# Mutations in a minibinder against a Campylobacterales acetyltransferase

The target was a GNAT family N-acetyltransferase from Campylobacterales, possibly a single domain of the full protein. The site spanned a helix and neighboring strands and loops, with a mix of aromatic and basic side chains.

Target sequence: MIEKTYAYDVQALHQIEQEVFLNEPFALSQASFYYHVKKGMLYKAVLDGVIVGYILWLRRKNSYRLYSLAIKPEYRGQNIASQLLSESLKMLDKHTFTLEVRKSNSKAIALYEKFGFKIKKELNSYYDNEDGLWMKLER

Starting binder, 84 residues: MDLIFEFYFTLDGKDFRAEVYRFIDLDGDDSYAVILENLNDDGKRLFFYLYVDLDDEQLKEAAKEAALYFAKHMSDDKRVYSIN

The two are predicted to dock like this:
């Protein structure tokens, strides 16, 4: 079940961020989660009363940027990321969507392509020791 | 990345500086971000994006609101548990 987030979800969301991204320098802080709950397009996936994933979109003037999409490892392969994308995209009121993804992340790229995202540019050394891809969806 | 304005404020006896930056993405769309610094507490800094599809006046208000919100959540969590 895909739901909006509330302040009482922040600790659980932050734990998912820490588990999935393992102290990444760009990992979202607890303060950042509080802000996005209040102001952002932040949705959670709930399975059996447990938050198992989230999706965060940054609202921009003419587009939304997919900032973070995270699923607890033990819940992967159950179409949760697909559901987060599908349901959140229904709630967004603009026609252009962008994201950056590691070139090696073939599973994520395939998921985004299924939703109509197309690779538009390569981003040289965008990630540590790896190129990124910039993908765009127009509807 | 261009600094477009900055401002200072005090919250709970701590001094902060917020710097607001503008980016232009690959698609030509504007993005805005803030670097928030606690000037009293080791100069700790937080980077975050603003949610803006707003005019310039609304941008200033959004940056002020966001900076206060992040400053509150950067401060001591014990204030939340010490409420009488």

All structures and effects on binding described here came from computational prediction, not from laboratory measurement. Each design was compared with the parent sequence, meaning the best variant up to that point. Mutated positions always belong to the binder.

## Design 1: Leu46 to Lys and Glu65 to Gln

The starting binder could not be placed reliably on the target, so strand residue Leu46 and helix residue Glu65 had no assignable contacts. Changing them to Lys and Gln was predicted to impair binding. The placement remained uncertain and offered no explanation.

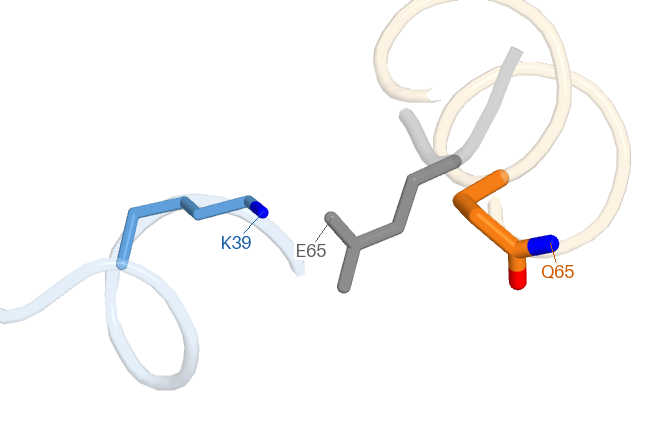
Glu65 to Gln beside target Lys39, with the old side chain gray, the new one orange and target residues blue. Each close-up shows one of several predicted models, with close polar atoms joined by dashes; a bond that most other predictions lack is treated as absent in the text.

## Design 2: Asp29 to Arg and Tyr49 to Phe

Strand residues Asp29 and Tyr49, also without known partners, became Arg and Phe. The pair was predicted to weaken binding, again with no dependable structure to interpret.

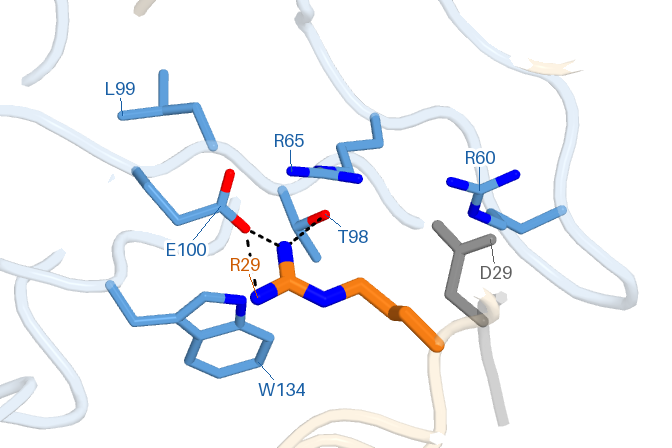
Asp29 to Arg near target Arg60, Arg65 and Glu100, with the old binder laid onto the new pose.

## Design 3: Tyr69 to Ile

Tyr69, a helix residue with undefined contacts, was replaced by Ile. This was predicted to improve binding, and the design became the parent sequence. The binder now adopted a defined position, with Ile69 against target Tyr34 and Tyr35. A compact hydrophobic side chain probably fitted these rings better than another bulky tyrosine.

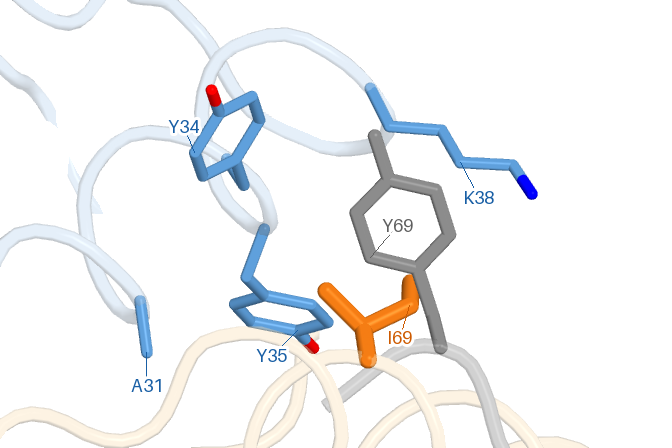
Tyr69 to Ile with target Ala31, Tyr34, Tyr35 and Lys38.

## Design 4: His73 to Tyr

One helical turn along, His73 rested on target Ala31 and Tyr34. Its mutation to Tyr left predicted binding about the same and was not kept. The new ring had the same partners, suggesting that either ring served, although the backbone of binder Tyr51 gained a hydrogen bond to target Tyr35.

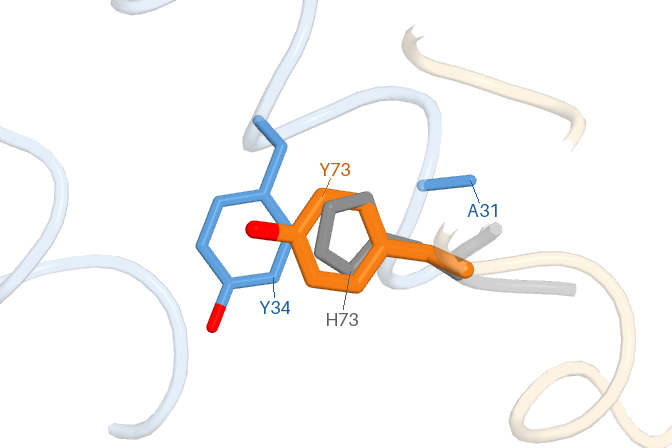
His73 to Tyr with target Ala31 and Tyr34.

## Design 5: Tyr51 to Phe and His73 to Phe

Loop residue Tyr51 hydrogen-bonded to target His36 and also touched Tyr35, Lys39, Gly40, Leu58 and Arg59, while binder His73 met target Ala31 and Tyr34. Making both Phe was predicted to impair binding. The binder no longer docked reliably, perhaps for lack of the rings' polar groups, but neither mutation could be blamed individually.

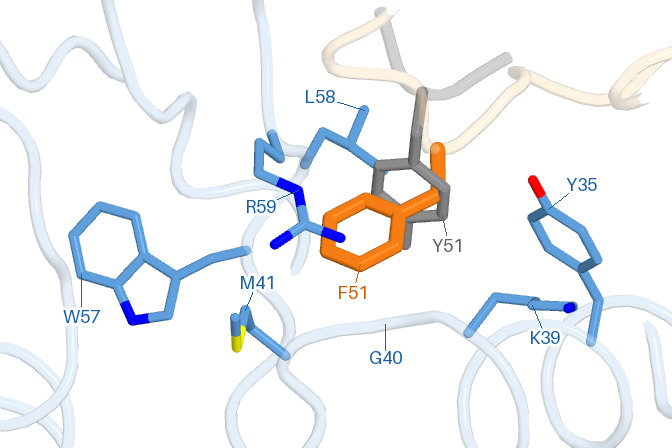
Tyr51 to Phe near target Tyr35, Lys39, Leu58 and Arg59.

## Design 6: Glu65 to Arg

Glu65, which formed salt bridges with target Lys38 and Lys39, became Arg. The charge reversal was predicted to weaken binding. Arg65 found no stable partner, probably because the lysines repelled it, and a new salt bridge from binder Asp25 to target Arg60 did not compensate.

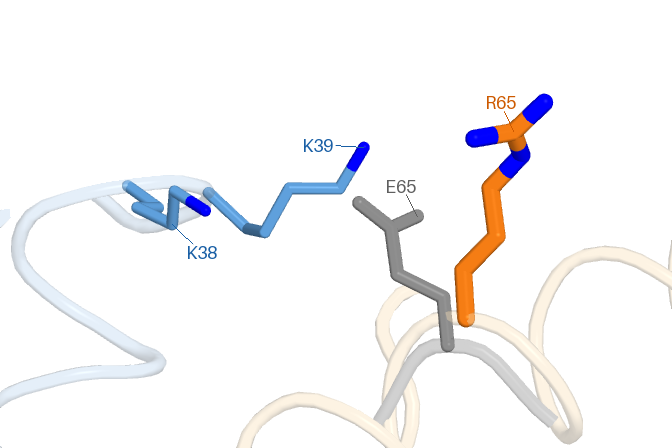
Glu65 to Arg with target Lys38 and Lys39.

## Design 7: Leu50 to Ala

Loop residue Leu50 only grazed target Tyr35 and Arg60. Shortening it to Ala was predicted to impair binding. Ala50 made no lasting contact and, despite gains elsewhere, binder Asp27 and Asp29 lost their links to target Lys136 and Asn62, respectively. Leucine may have helped shape the binding surface indirectly.

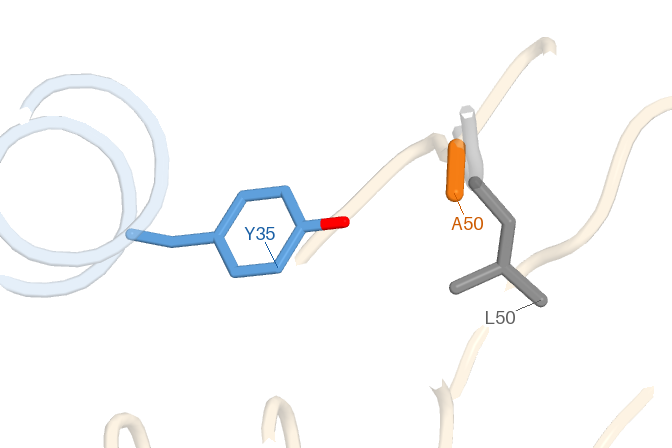
Leu50 to Ala beside target Tyr35.

## Design 8: Glu65 to Met

Met replaced Glu65, the partner of target Lys38 and Lys39. Binding was predicted to weaken, and the binder's position became uncertain. A flexible, neutral chain apparently could not stand in for the negative charge.

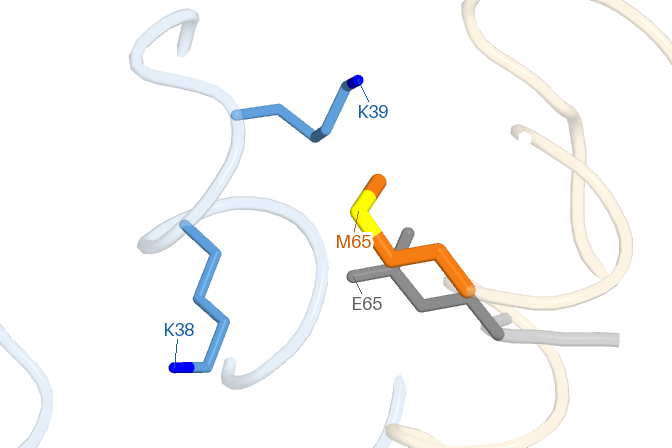
Glu65 to Met with target Lys38 and Lys39.

## Design 9: Tyr51 to Phe

This mutation removed only the hydroxyl of Tyr51, the residue hydrogen-bonded to target His36. It was predicted to impair binding. Phe51 stayed against target Leu58 and Arg59 but left His36 and the rest of that helix, suggesting that a polar group helped seat the loop.

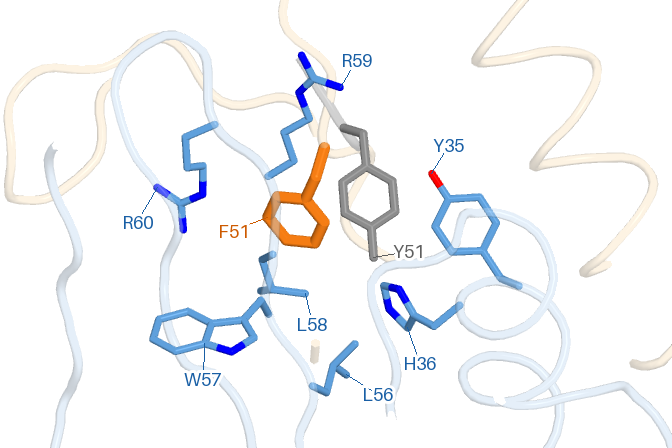
Tyr51 to Phe near target Tyr35, His36, Leu58 and Arg59.

## Design 10: Glu65 to Trp

Glu65, paired with target Lys38 and Lys39, was exchanged for Trp, which was predicted to weaken binding. The large ring lay against target Tyr35 and the lysines, but this packing seemed a poor trade for salt bridges.

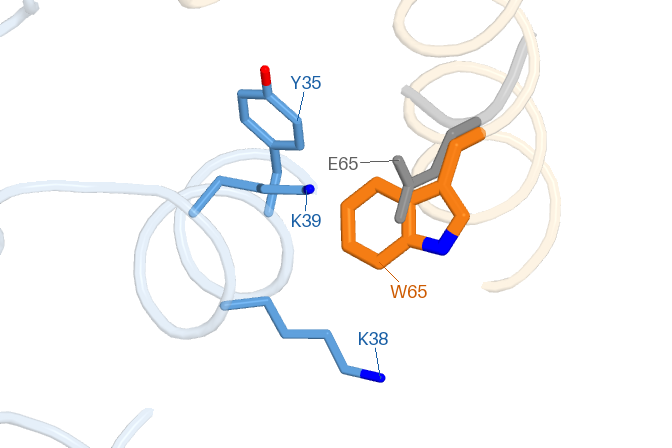
Glu65 to Trp with target Tyr35, Lys38 and Lys39.

## Design 11: Asp27 to Glu and Tyr51 to Asp

Loop residue Asp27 had a hydrogen bond to target Ser63, contact with Trp134 and a salt bridge with Lys136. Binder Tyr51 lay between the target's helix and its Leu58 strand. Mutating them to Glu and Asp, respectively, was predicted to strengthen binding greatly, and both entered the parent sequence.

Glu27 kept the bridge to target Lys136 and touched Thr96, though it approached the like-charged Glu138. Binder Asp51 hydrogen-bonded to the backbone of target Arg59 and, through its own backbone, to target Tyr35. The backbone of binder Leu50 also gained a hydrogen bond to target Arg60. A short polar residue at position 51 may have let the loop settle closer, but this design alone could not separate the mutations.

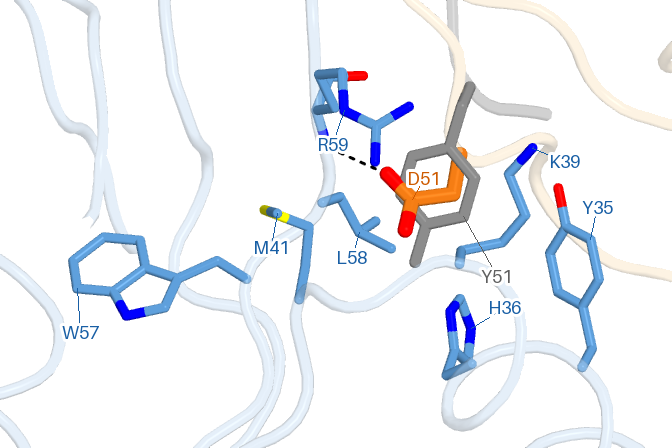
Tyr51 to Asp near target Tyr35, His36, Lys39, Leu58 and Arg59.

## Design 12: Ala66 to Leu

Helix residue Ala66, which sat against target Tyr35, was enlarged to Leu. This was predicted to impair binding severely, and no reliable docking remained. There was probably little room for more than a methyl group beside the ring.

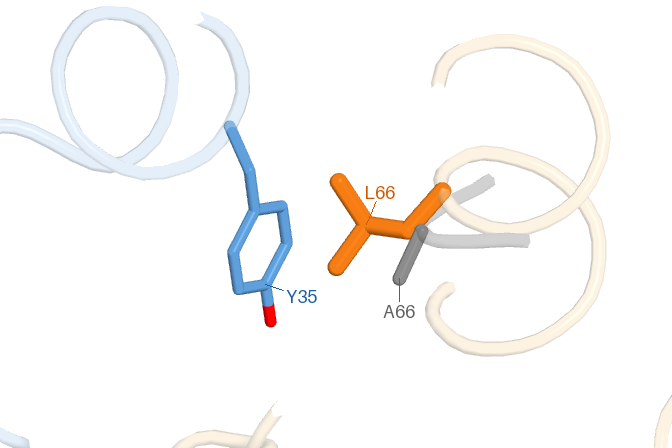
Ala66 to Leu beside target Tyr35, with the variant laid onto the earlier design's pose.

## Design 13: Val52 to Pro

Val52, in light contact with target Arg59 and Arg60, became Pro. Predicted binding was essentially unchanged, so Val stayed. The binder shifted, bringing Pro52 against target Arg59, Arg60 and Lys61. Gains and losses may have cancelled: binder Asp51 acquired a salt bridge to target Lys39, while binder Glu27 lost its bridge to target Lys136.

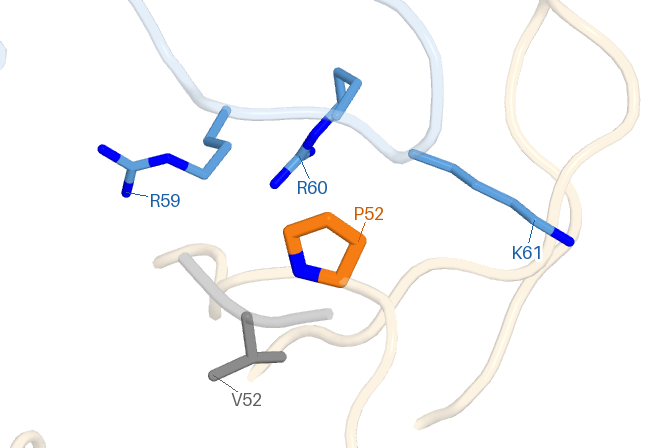
Val52 to Pro near target Arg59, Arg60 and Lys61, with the old binder laid onto the new pose.

## Design 14: Phe48 to Glu

Strand residue Phe48 had no consistent contact with the target. Glu in its place was predicted to improve binding and was carried forward. Glu48 hydrogen-bonded to target Ser32, His36 and Tyr67, while binder Asp51 gave up contact with target His36 and Leu58. The carboxylate likely suited this cluster of hydrogen-bond donors far better than a phenyl ring.

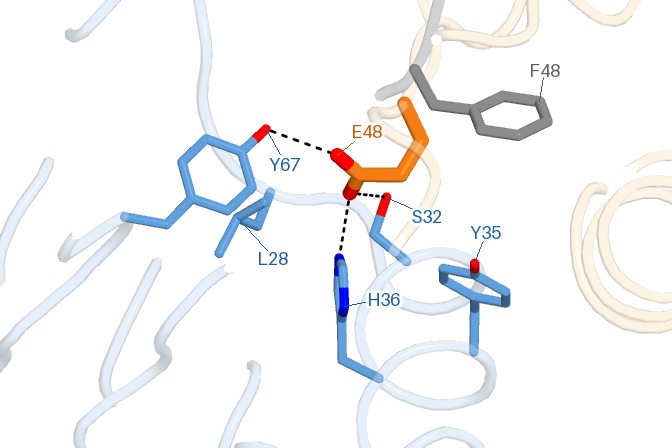
Phe48 to Glu with target Ser32, His36 and Tyr67.

## Design 15: Glu27 to Asp

Glu27, touching target Thr96 and paired with target Lys136, was returned to Asp. The reversal was predicted to make little difference to binding, and Glu was retained. Asp27 kept the salt bridge and contacted target Trp134. Either acid seemed adequate, which pointed to Asp51 as the main source of the gain in design 11.

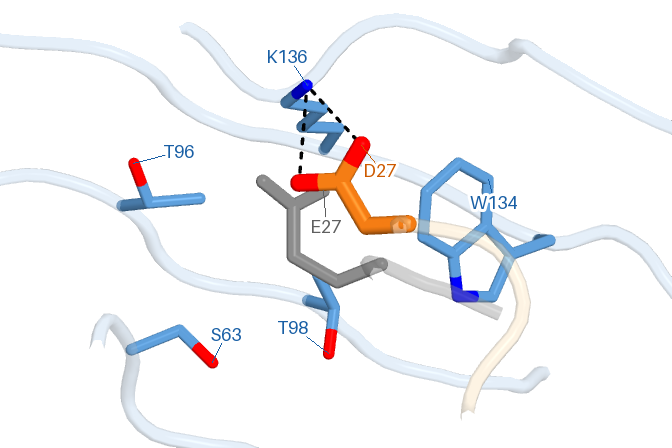
Glu27 to Asp near target Thr96, Trp134 and Lys136.

## Design 16: Leu26 to Pro

Loop residue Leu26 leaned on target Leu123 and Trp134. With Pro there, predicted binding held level, and the parent sequence stood. Pro26 met target Lys121 and Trp134, so continued nonpolar contact with the tryptophan may have sufficed.

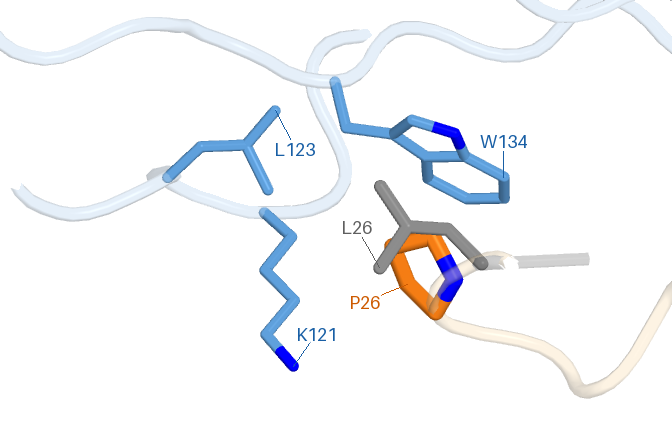
Leu26 to Pro with target Lys121, Leu123 and Trp134.

## Design 17: Glu48 to Val

Val replaced Glu48, the hydrogen-bond partner of target Ser32, His36 and Tyr67. This was predicted to weaken binding sharply. Val48 merely touched target Ser32, and new contacts from binder Asp77 and Arg79 did not offset the loss. Like Phe, Val could not accept side-chain hydrogen bonds, the likely reason both fell short of Glu.

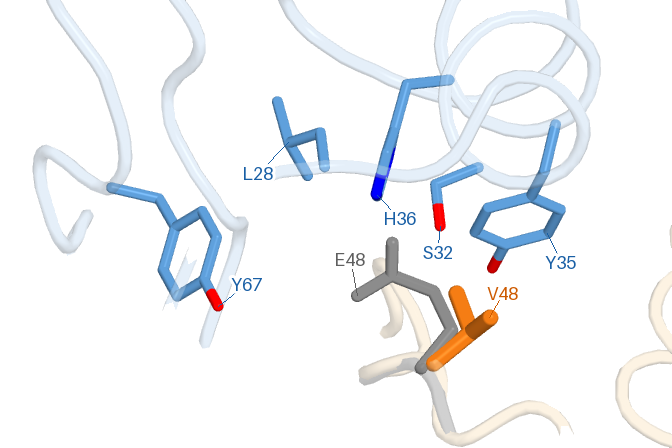
Glu48 to Val with target Ser32, His36 and Tyr67.

## Design 18: Tyr49 to Phe and His73 to Tyr

Tyr49 lay against target Leu58 and Tyr67, and binder His73 against target Ala31 and Tyr34. Changing them to Phe and Tyr had no clear effect on predicted binding, and neither was adopted. Each ring kept its partners, consistent with roles based mainly on packing.

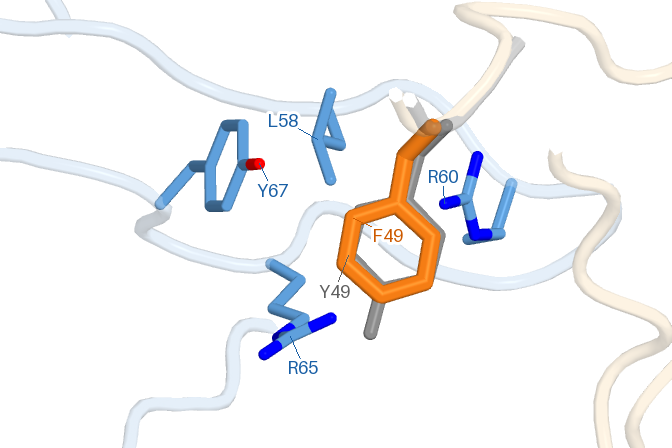
Tyr49 to Phe near target Leu58, Arg60, Arg65 and Tyr67.

## Design 19: Glu65 to Leu

Glu65, still bridging to target Lys38 and Lys39, became Leu. The mutation was predicted to impair binding. Leu65 held no persistent contact, and as with Arg, Met and Trp, the missing negative charge was the probable cause.

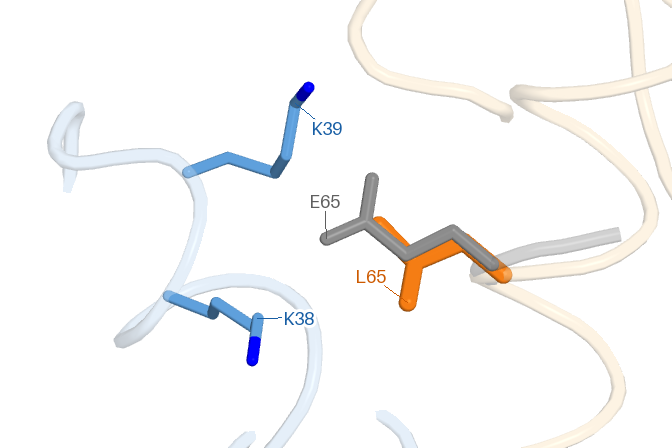
Glu65 to Leu with target Lys38 and Lys39.

## The resulting sequence

Design 14 was the best overall. Together, its mutations (Asp27 to Glu, Phe48 to Glu, Tyr51 to Asp and Tyr69 to Ile) were predicted to strengthen binding greatly over the start, and its interface was modelled with confidence.

Final sequence: MDLIFEFYFTLDGKDFRAEVYRFIDLEGDDSYAVILENLNDDGKRLFEYLDVDLDDEQLKEAAKEAALIFAKHMSDDKRVYSIN

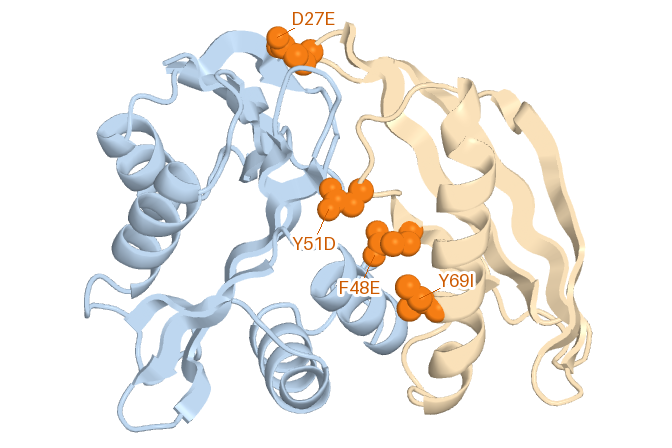
The final complex, with the target pale blue, the binder pale orange and side chains that differ from the start as orange spheres.

## What this target wants from a binder

The predictions favored acidic side chains matched to specific partners. Binder Glu48 suited target Ser32, His36 and Tyr67, and binder Glu65 suited target Lys38 and Lys39. Position 51 did best with a short, polar Asp reaching the backbone of target Arg59, while either Asp or Glu at 27 could pair with target Lys136. In the final model, binder Asp29 also hydrogen-bonded to target Asn62 and Ser63, and binder Asp53 bridged to target Arg59 and Lys94, although neither was tested alone.

Against target Tyr34 and Tyr35, the predictions favored compact hydrophobic residues, Ile at 69 and Ala at 66, alongside binder Phe70. Other packing positions were more tolerant, accepting Leu or Pro at 26, Tyr or Phe at 49, Val or Pro at 52, and His or Tyr at 73.

The predictions disfavored hydrophobic residues at 48, neutral or positive ones at 65, larger side chains at 66 and 69, Phe at 51, and shortening Leu50 to Ala.